# Substitutions in a minibinder against a FAS1-like dehydratase domain

The target is a FAS1-like dehydratase domain-containing protein from Pseudonocardia. Its binding site combines an exposed β-strand edge with neighboring helices and loops. All structures and binding effects described here are computed, not measured.

Target sequence: MRVGPTFASRLAPVSDPYEVGREAIRAFAAAVGEPDPVYRDPDAARAQGHPDVIAPPTFVVSLTMRSEVQAAADAFGDIDIADVLHRDQSVVYSRPVRAGDRLVVTSGVSSREVDGRRLLALESDVRTTDGEHVCTTNSAVVYSGPVTR

Starting 64-residue binder: MSDDKDRVEVVFKVKDKRGDEVEVTITIEGVGPGRLVSPEALIRALAEFNPAKYERYAAALAKL

Computed backbone of the complex, before any changes:
Amino acid sequence: MRVGPTFASRLAPVSDPYEVGREAIRAFAAAVGEPDPVYRDPDAARAQGHPDVIAPPTFVVSLTMRSEVQAAADAFGDIDIADVLHRDQSVVYSRPVRAGDRLVVTSGVSSREVDGRRLLALESDVRTTDGEHVCTTNSAVVYSGPVTR
Amino acid sequence: MSDDKDRVEVVFKVKDKRGDEVEVTITIEGVGPGRLVSPEALIRALAEFNPAKYERYAAALAKL
């Protein structure tokens, strides 16, 4: 079936829930060089009013990017992430991601061609399994690889 | 100086596969009062998703 560019992945399937653990947060914070104890010490996080350690603000992009890559593949065929370059990334939080969250991601994708490059616009909604909104992400990426669909 | 409180923006330049310069913007809102996230950490997060592209972000990191 051929789907017009505006129909693909607009209401992508809800991801399987991801349970946010302290260790995943610590590993990400270490990888990106964020030393704040709020990312690894529950007592430090509670002193700042959080129920448990919180994730650095870009942690959620690892989750949304997986959902967005799948949505793009469903719409346009296989996407080699090596051919993707982020151009714009925004994250708007209602509250931080924290250890103990069980998150689901819903993503949509659209594309257009600008100056001989394919620009993908991706939006993701991140909620707990109980329906609480955590954040909304928007990505604009330049894709320079082949399109199979 | 306006205190928009929960907004962090980082702008930097990289080269794409064609060699053309591309301006990259990262915007984070709602991180909470007094929570600052270093521009270096935001750029490293982009590099973490594709380590083979780390060199493209290196010039932006060197400016920080």

Initially, the binder's second strand pairs with the target strand from Arg87 to Tyr93, while its first helix rests against target Val32, Thr58, Ser62 and Met65. Each step is compared with the parent sequence, the best design up to that point.

## Step 1: T27F/S38N

Once T27F/S38N is in the sequence, predicted affinity is lower. In the parent, binder Thr27 pairs through its backbone with target Gln89 and Val91 and packs against Ser90, while binder Ser38 hydrogen-bonds to the backbone at target Glu34. The variant has no reliable pose, so neither substitution can be singled out.

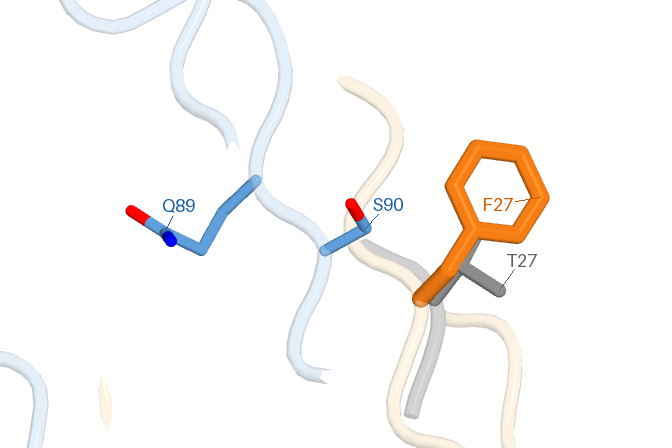
T27F beside target Gln89 and Ser90, with the old side chain gray, the new one orange and target residues blue. In every panel, a dashed line is a polar contact in that particular model; a bond that most other predictions lack is treated as absent in the text.

## Step 2: E29F/Y57D

Within the binder, E29F/Y57D decreases the modeled affinity for the target. Binder Glu29 normally pairs with target Val91 and Tyr93, and binder Tyr57 covers target Leu85. A charged aspartate is plausibly a poor partner for that leucine, but the variant's placement is too uncertain to tell.

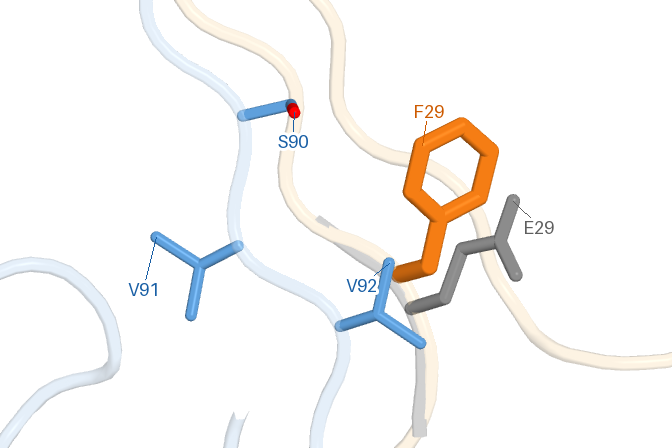
E29F with target Ser90, Val91 and Val92.

## Step 3: D16E/I26N

According to the prediction, D16E/I26N makes the binder worse at holding the target. In the parent, binder Asp16 forms a salt bridge with target Arg117, and binder Ile26 grazes target Gln89. No dependable complex emerges. Glutamate keeps the charge, whereas asparagine may destabilize the binder's strand, though the two are not separated.

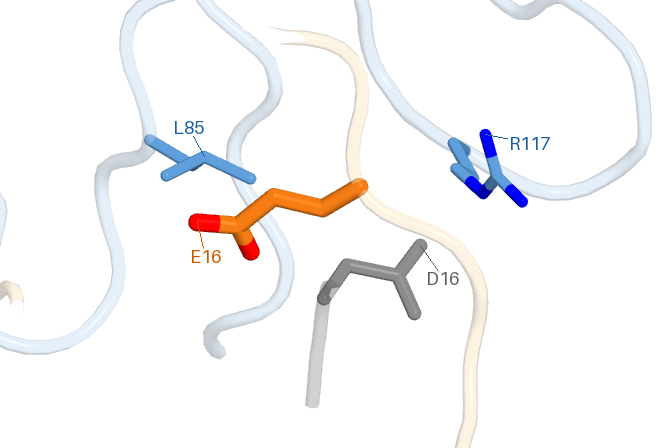
D16E overlaid on the parent's pose, with target Leu85 and Arg117.

## Step 4: R18D/T27I

The calculation places R18D/T27I about level with the parent sequence, which is retained. Binder position 18 has no persistent contact with either side chain. Binder Ile27 keeps the backbone pairing and the contact with target Ser90, probably because it is β-branched like threonine and suits a strand.

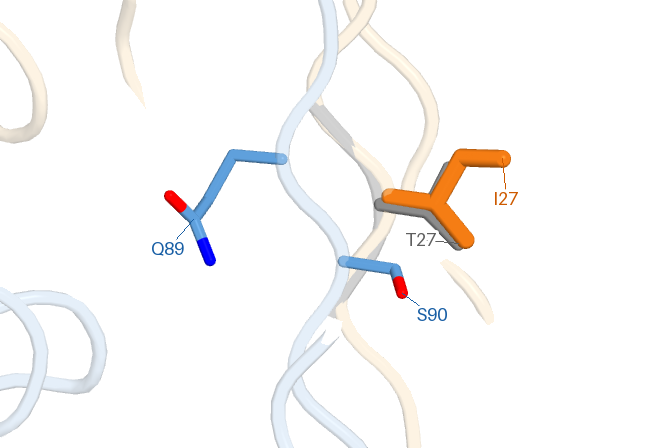
T27I with target Gln89 and Ser90.

## Step 5: D20T/E48V

D20T/E48V is a predicted gain for binding and becomes the parent sequence. Binder position 20 stays free of lasting contacts. Binder Glu48 only brushes target Ala31, whereas Val48 lightly touches Phe28, Ala31 and Val32, and binder Phe49 gains packing on target Phe28 and Thr58. Removing a charge beside this nonpolar patch may help, although the substitutions are only tested together.

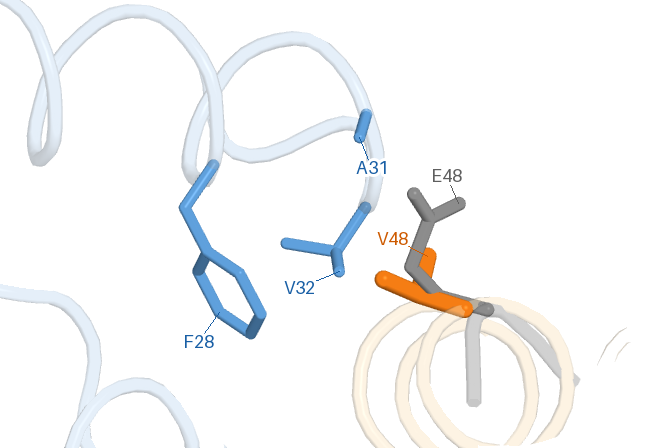
E48V with target Phe28, Ala31 and Val32.

## Step 6: I26V/R35H

With I26V/R35H in place, affinity is expected to fall. Binder Val26 packs against target Gln89, which isoleucine scarcely reaches. However, binder His35 loses the arginine's hydrogen bond to target Gln48 and its packing on Ile54. Histidine may be too short to reach this surface.

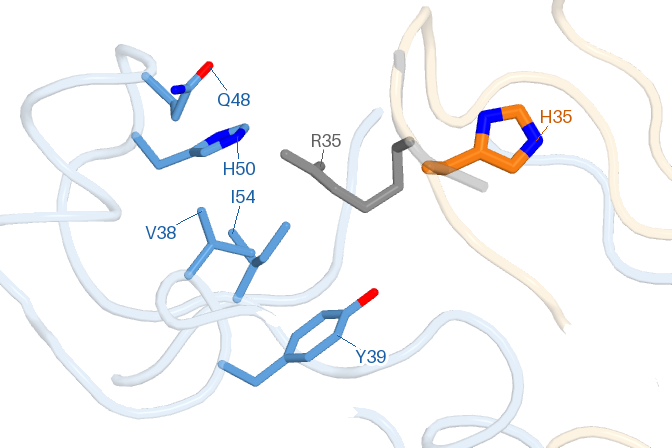
R35H with target Val38, Tyr39, Gln48, His50 and Ile54.

## Step 7: D16W/E23Q

The D16W/E23Q change sharply decreases the binder's predicted affinity. Tryptophan cannot reproduce the salt bridge from binder Asp16 to target Arg117, and glutamine removes the charge of binder Glu23, which lies near target Arg87. Lost charge complementarity is a possible cause, but there is no trustworthy pose to confirm it.

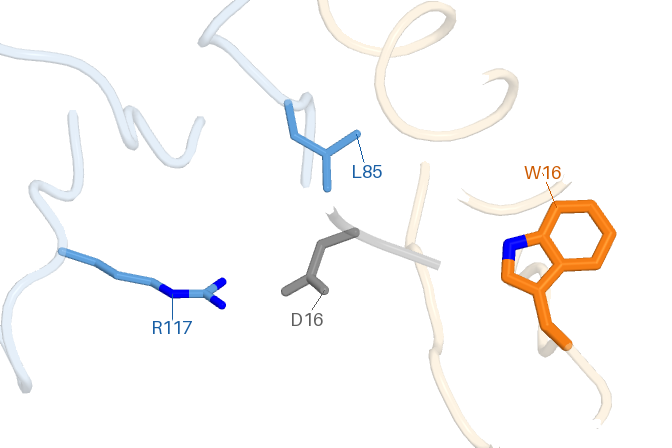
D16W overlaid on the parent's pose, with target Leu85 and Arg117.

## Step 8: R44K/A45V

According to the model, R44K/A45V weakens the binder's hold on the target. In the parent's first helix, Arg44 packs on target Val32 and Ala45 on target Thr58. The variant cannot be placed with confidence. Valine is bulkier and less helix-friendly than alanine, so it may crowd this contact.

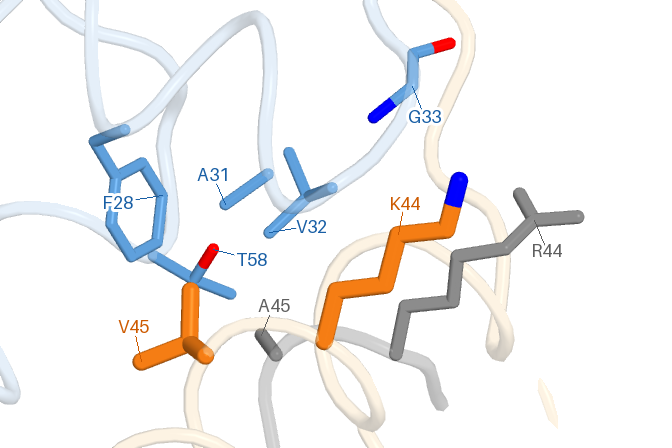
A45V and R44K overlaid on the parent's pose, with target Phe28, Ala31, Val32, Gly33 and Thr58.

## Step 9: I28A/V48L

I28A/V48L falls below the parent sequence in predicted binding. Binder Ile28 fills the space among target Pro57, Val91 and Tyr93, whereas alanine only skims Val91 and probably leaves a cavity. Binder Leu48 packs on target Phe28 and Ser62, but binder Phe49 loses its contacts with target Phe28 and Thr58.

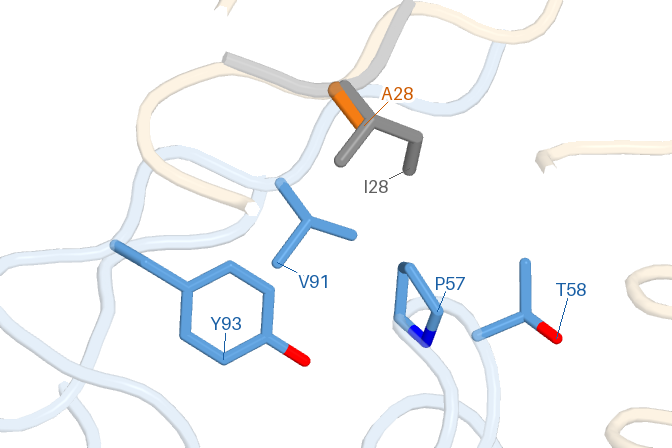
I28A with target Pro57, Thr58, Val91 and Tyr93.

## Step 10: L36P/N50F

L36P/N50F is a computed gain for binding and is carried forward. Binder Leu36 hardly meets target Glu34, while Pro36 packs on target Asp36 and makes a backbone hydrogen bond to Tyr39. Binder position 50 trades hydrogen bonds to the backbone of target Ile81 and Val84 for aromatic packing on Met65, Ile81 and His86. Both a stiffer loop and greater nonpolar burial may contribute.

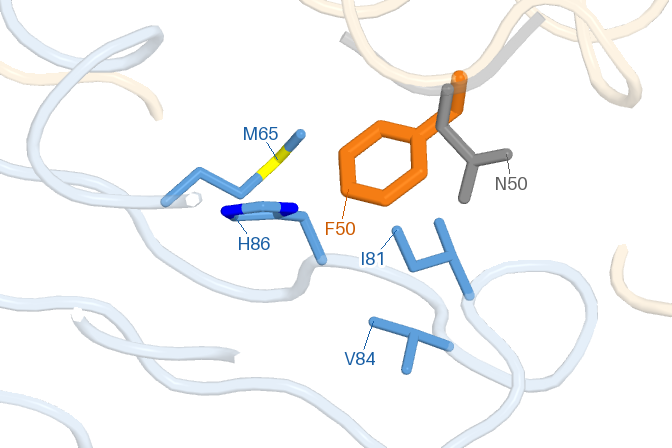
N50F with target Met65, Ile81, Val84 and His86.

## Step 11: E29F/L42I

Once E29F/L42I is introduced, predicted affinity is essentially unchanged, and the parent stands. Binder Phe29 preserves the pairing with target Val91 and Tyr93 and the packing on Val92, while binder Ile42 sits more closely against target Thr58 than leucine does. Tolerance of E29F here suggests that Y57D drives the loss in step 2, albeit in a different parent.

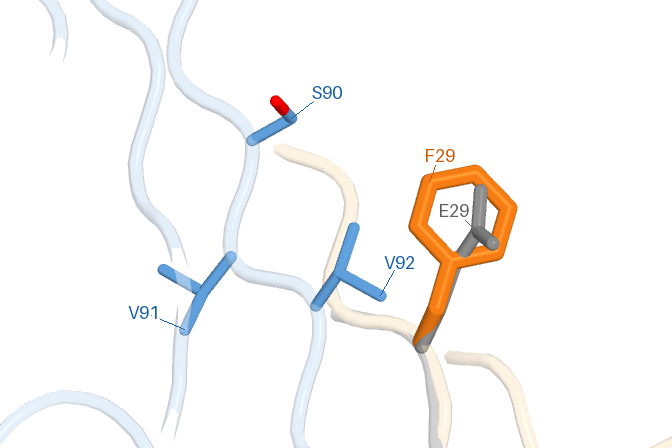
E29F with target Ser90, Val91 and Val92.

## Step 12: V37L/S38L

Within the binder, V37L/S38L greatly decreases modeled affinity. Binder position 37 still touches target Pro57, but binder Leu38 packs on target Glu34 and loses the backbone hydrogen bond. Binder Arg35 also loses its contacts with target Tyr39 and Ala55, suggesting that the added bulk displaces the loop.

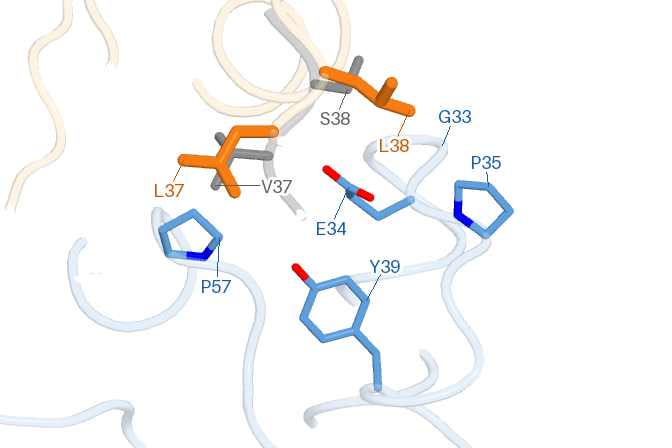
V37L and S38L with target Gly33, Glu34, Pro35, Tyr39 and Pro57.

## Step 13: I28L/A41S

By prediction, I28L/A41S leaves the binder no better or worse at holding the target, and it is not adopted. Binder Leu28 keeps contact with target Pro57 and Val91 but loses Tyr93. Binder Ser41 retains alanine's packing on target Val32 and Glu34 and adds a hydrogen bond to Glu34. These effects may cancel, or both may be small.

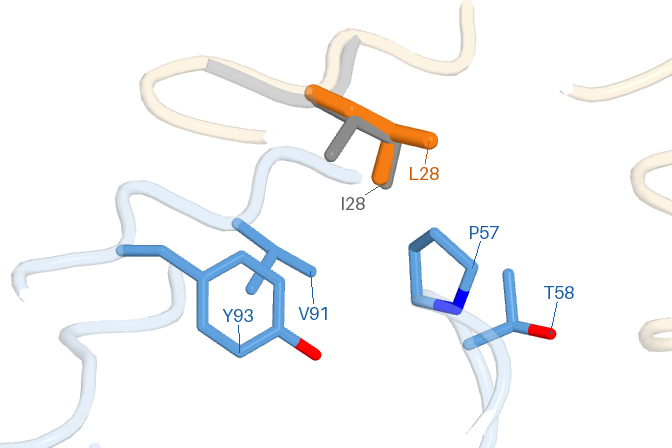
I28L with target Pro57, Thr58, Val91 and Tyr93.

## Step 14: A41S/L46F

The calculation places A41S/L46F above the parent sequence, which it replaces. Binder Ser41 again hydrogen-bonds to target Glu34. Binder Leu46 only grazes target His86, whereas the broader Phe46 packs on both His86 and Gln89. Comparison with step 13 hints that the ring matters, but neither step isolates a substitution.

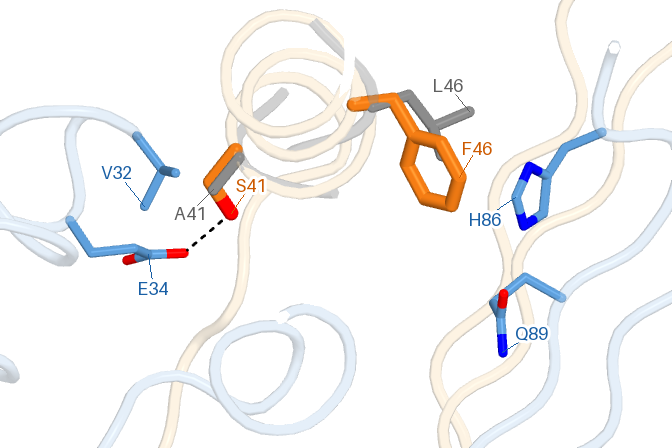
A41S and L46F with target Val32, Glu34, His86 and Gln89.

## Step 15: K53A/A60L

K53A/A60L is a large predicted loss for binding. Binder Lys53 donates hydrogen bonds to the backbone of target Ile81 and Val84, which alanine cannot do, and binder position 60 makes no lasting contact before or after. Binder Phe46 and Phe50 also lose target Gln89 and Ile81, respectively, so the lysine probably anchors this end of the interface.

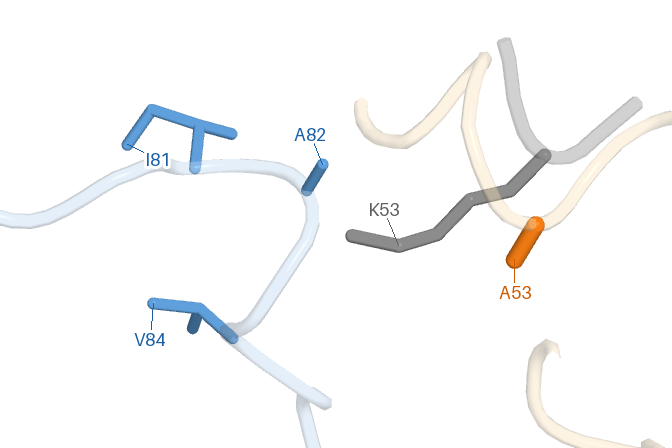
K53A with target Ile81, Ala82 and Val84.

## Step 16: S41L/F50M

With S41L/F50M in the sequence, expected affinity is much lower. Binder Leu41 shifts from target Val32 toward Gly33 and cannot hydrogen-bond to Glu34, and binder Ser38 loses its own bond to Glu34. Binder Met50 keeps target Met65 but gives up Ile81 and His86. Leucine appears too large for its position, and methionine too narrow to replace a ring.

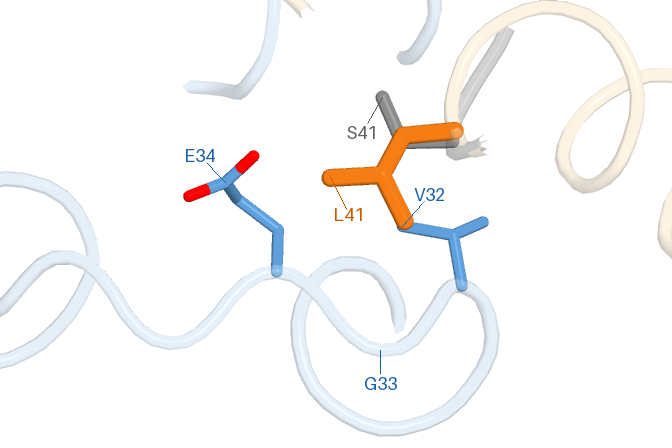
S41L with target Val32, Gly33 and Glu34.

## Step 17: V14I/R35M

The V14I/R35M change increases predicted affinity and enters the parent sequence. Binder position 14 packs on target Leu85 with either residue. Binder Arg35 packs only on target Ile54 in this parent, while Met35 reaches Ile54, Pro57, Tyr93 and Pro96, and binder Gly34 gains a backbone hydrogen bond to target His50. A long, uncharged side chain plausibly suits this largely nonpolar patch, although V14I may also contribute.

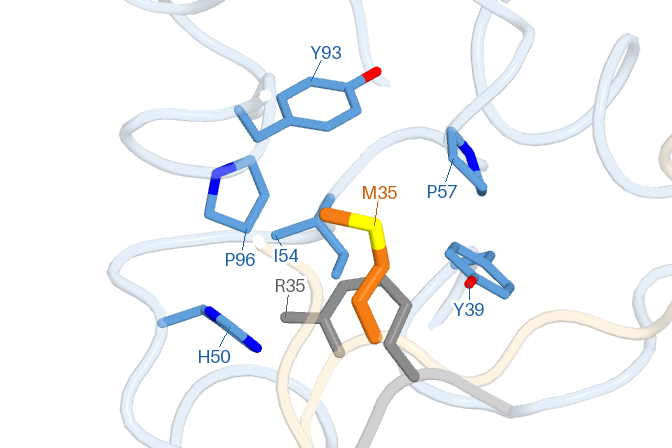
R35M with target Tyr39, His50, Ile54, Pro57, Tyr93 and Pro96.

## Step 18: R44K/V48L

According to the prediction, R44K/V48L makes little difference to binding, so the parent is kept. Binder Lys44 still packs on target Val32 but lacks arginine's hydrogen bond to its backbone, and binder Leu48 touches target Ala31 as valine does. This tolerance points toward A45V and I28A as the likelier liabilities in steps 8 and 9.

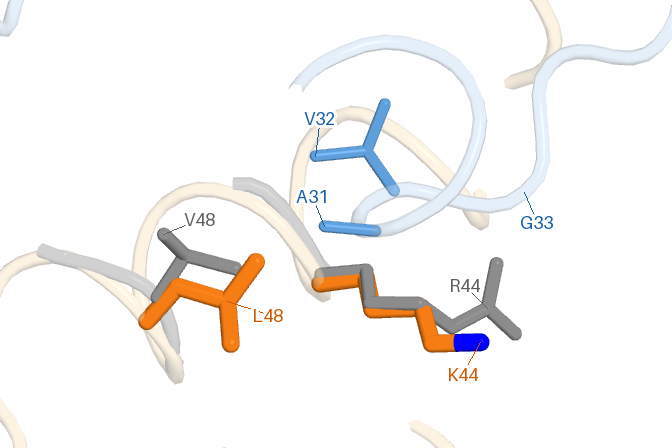
R44K and V48L with target Ala31, Val32 and Gly33.

## Final design

The best design comes from step 17 and carries V14I/D20T/R35M/L36P/A41S/L46F/E48V/N50F. Its modeled interface is confident, and its predicted binding is far better than that of the starting design.

Final sequence: MSDDKDRVEVVFKIKDKRGTEVEVTITIEGVGPGMPVSPESLIRAFAVFFPAKYERYAAALAKL

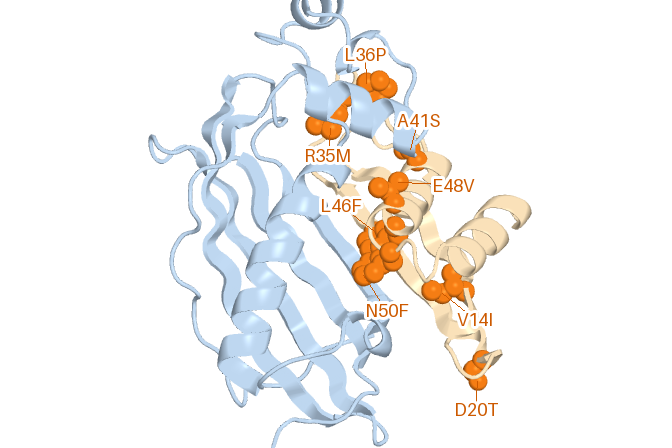
The final complex, with the target pale blue, the binder pale orange and side chains that differ from the start as orange spheres.

## What the target favors

The predictions favor a strand that pairs with target Arg87 to Tyr93 through binder positions 25, 27 and 29. Threonine or isoleucine suits position 27, and position 29 accepts glutamate or phenylalanine. Position 28 prefers isoleucine or leucine against target Pro57 and Val91.

Around this strand, the models favor nonpolar packing: binder Met35 by target Ile54 and Pro96, Pro36 by Tyr39, valine or leucine at binder position 48 by target Ala31, and phenylalanines at binder positions 46, 49 and 50 across target Phe28, Met65, Ile81 and His86. The polar contacts to preserve run from binder Lys53 to the backbone of target Ile81 and Val84, from binder Lys17 to target Asp83, and from binder Ser38 and Ser41 to target Glu34.

Predicted losses accompany added bulk at binder positions 37, 38, 41 and 45, smaller side chains at 28, 35, 50 and 53, and replacement of binder Asp16 or Tyr57. These are the changes to avoid, although each is inferred from paired substitutions.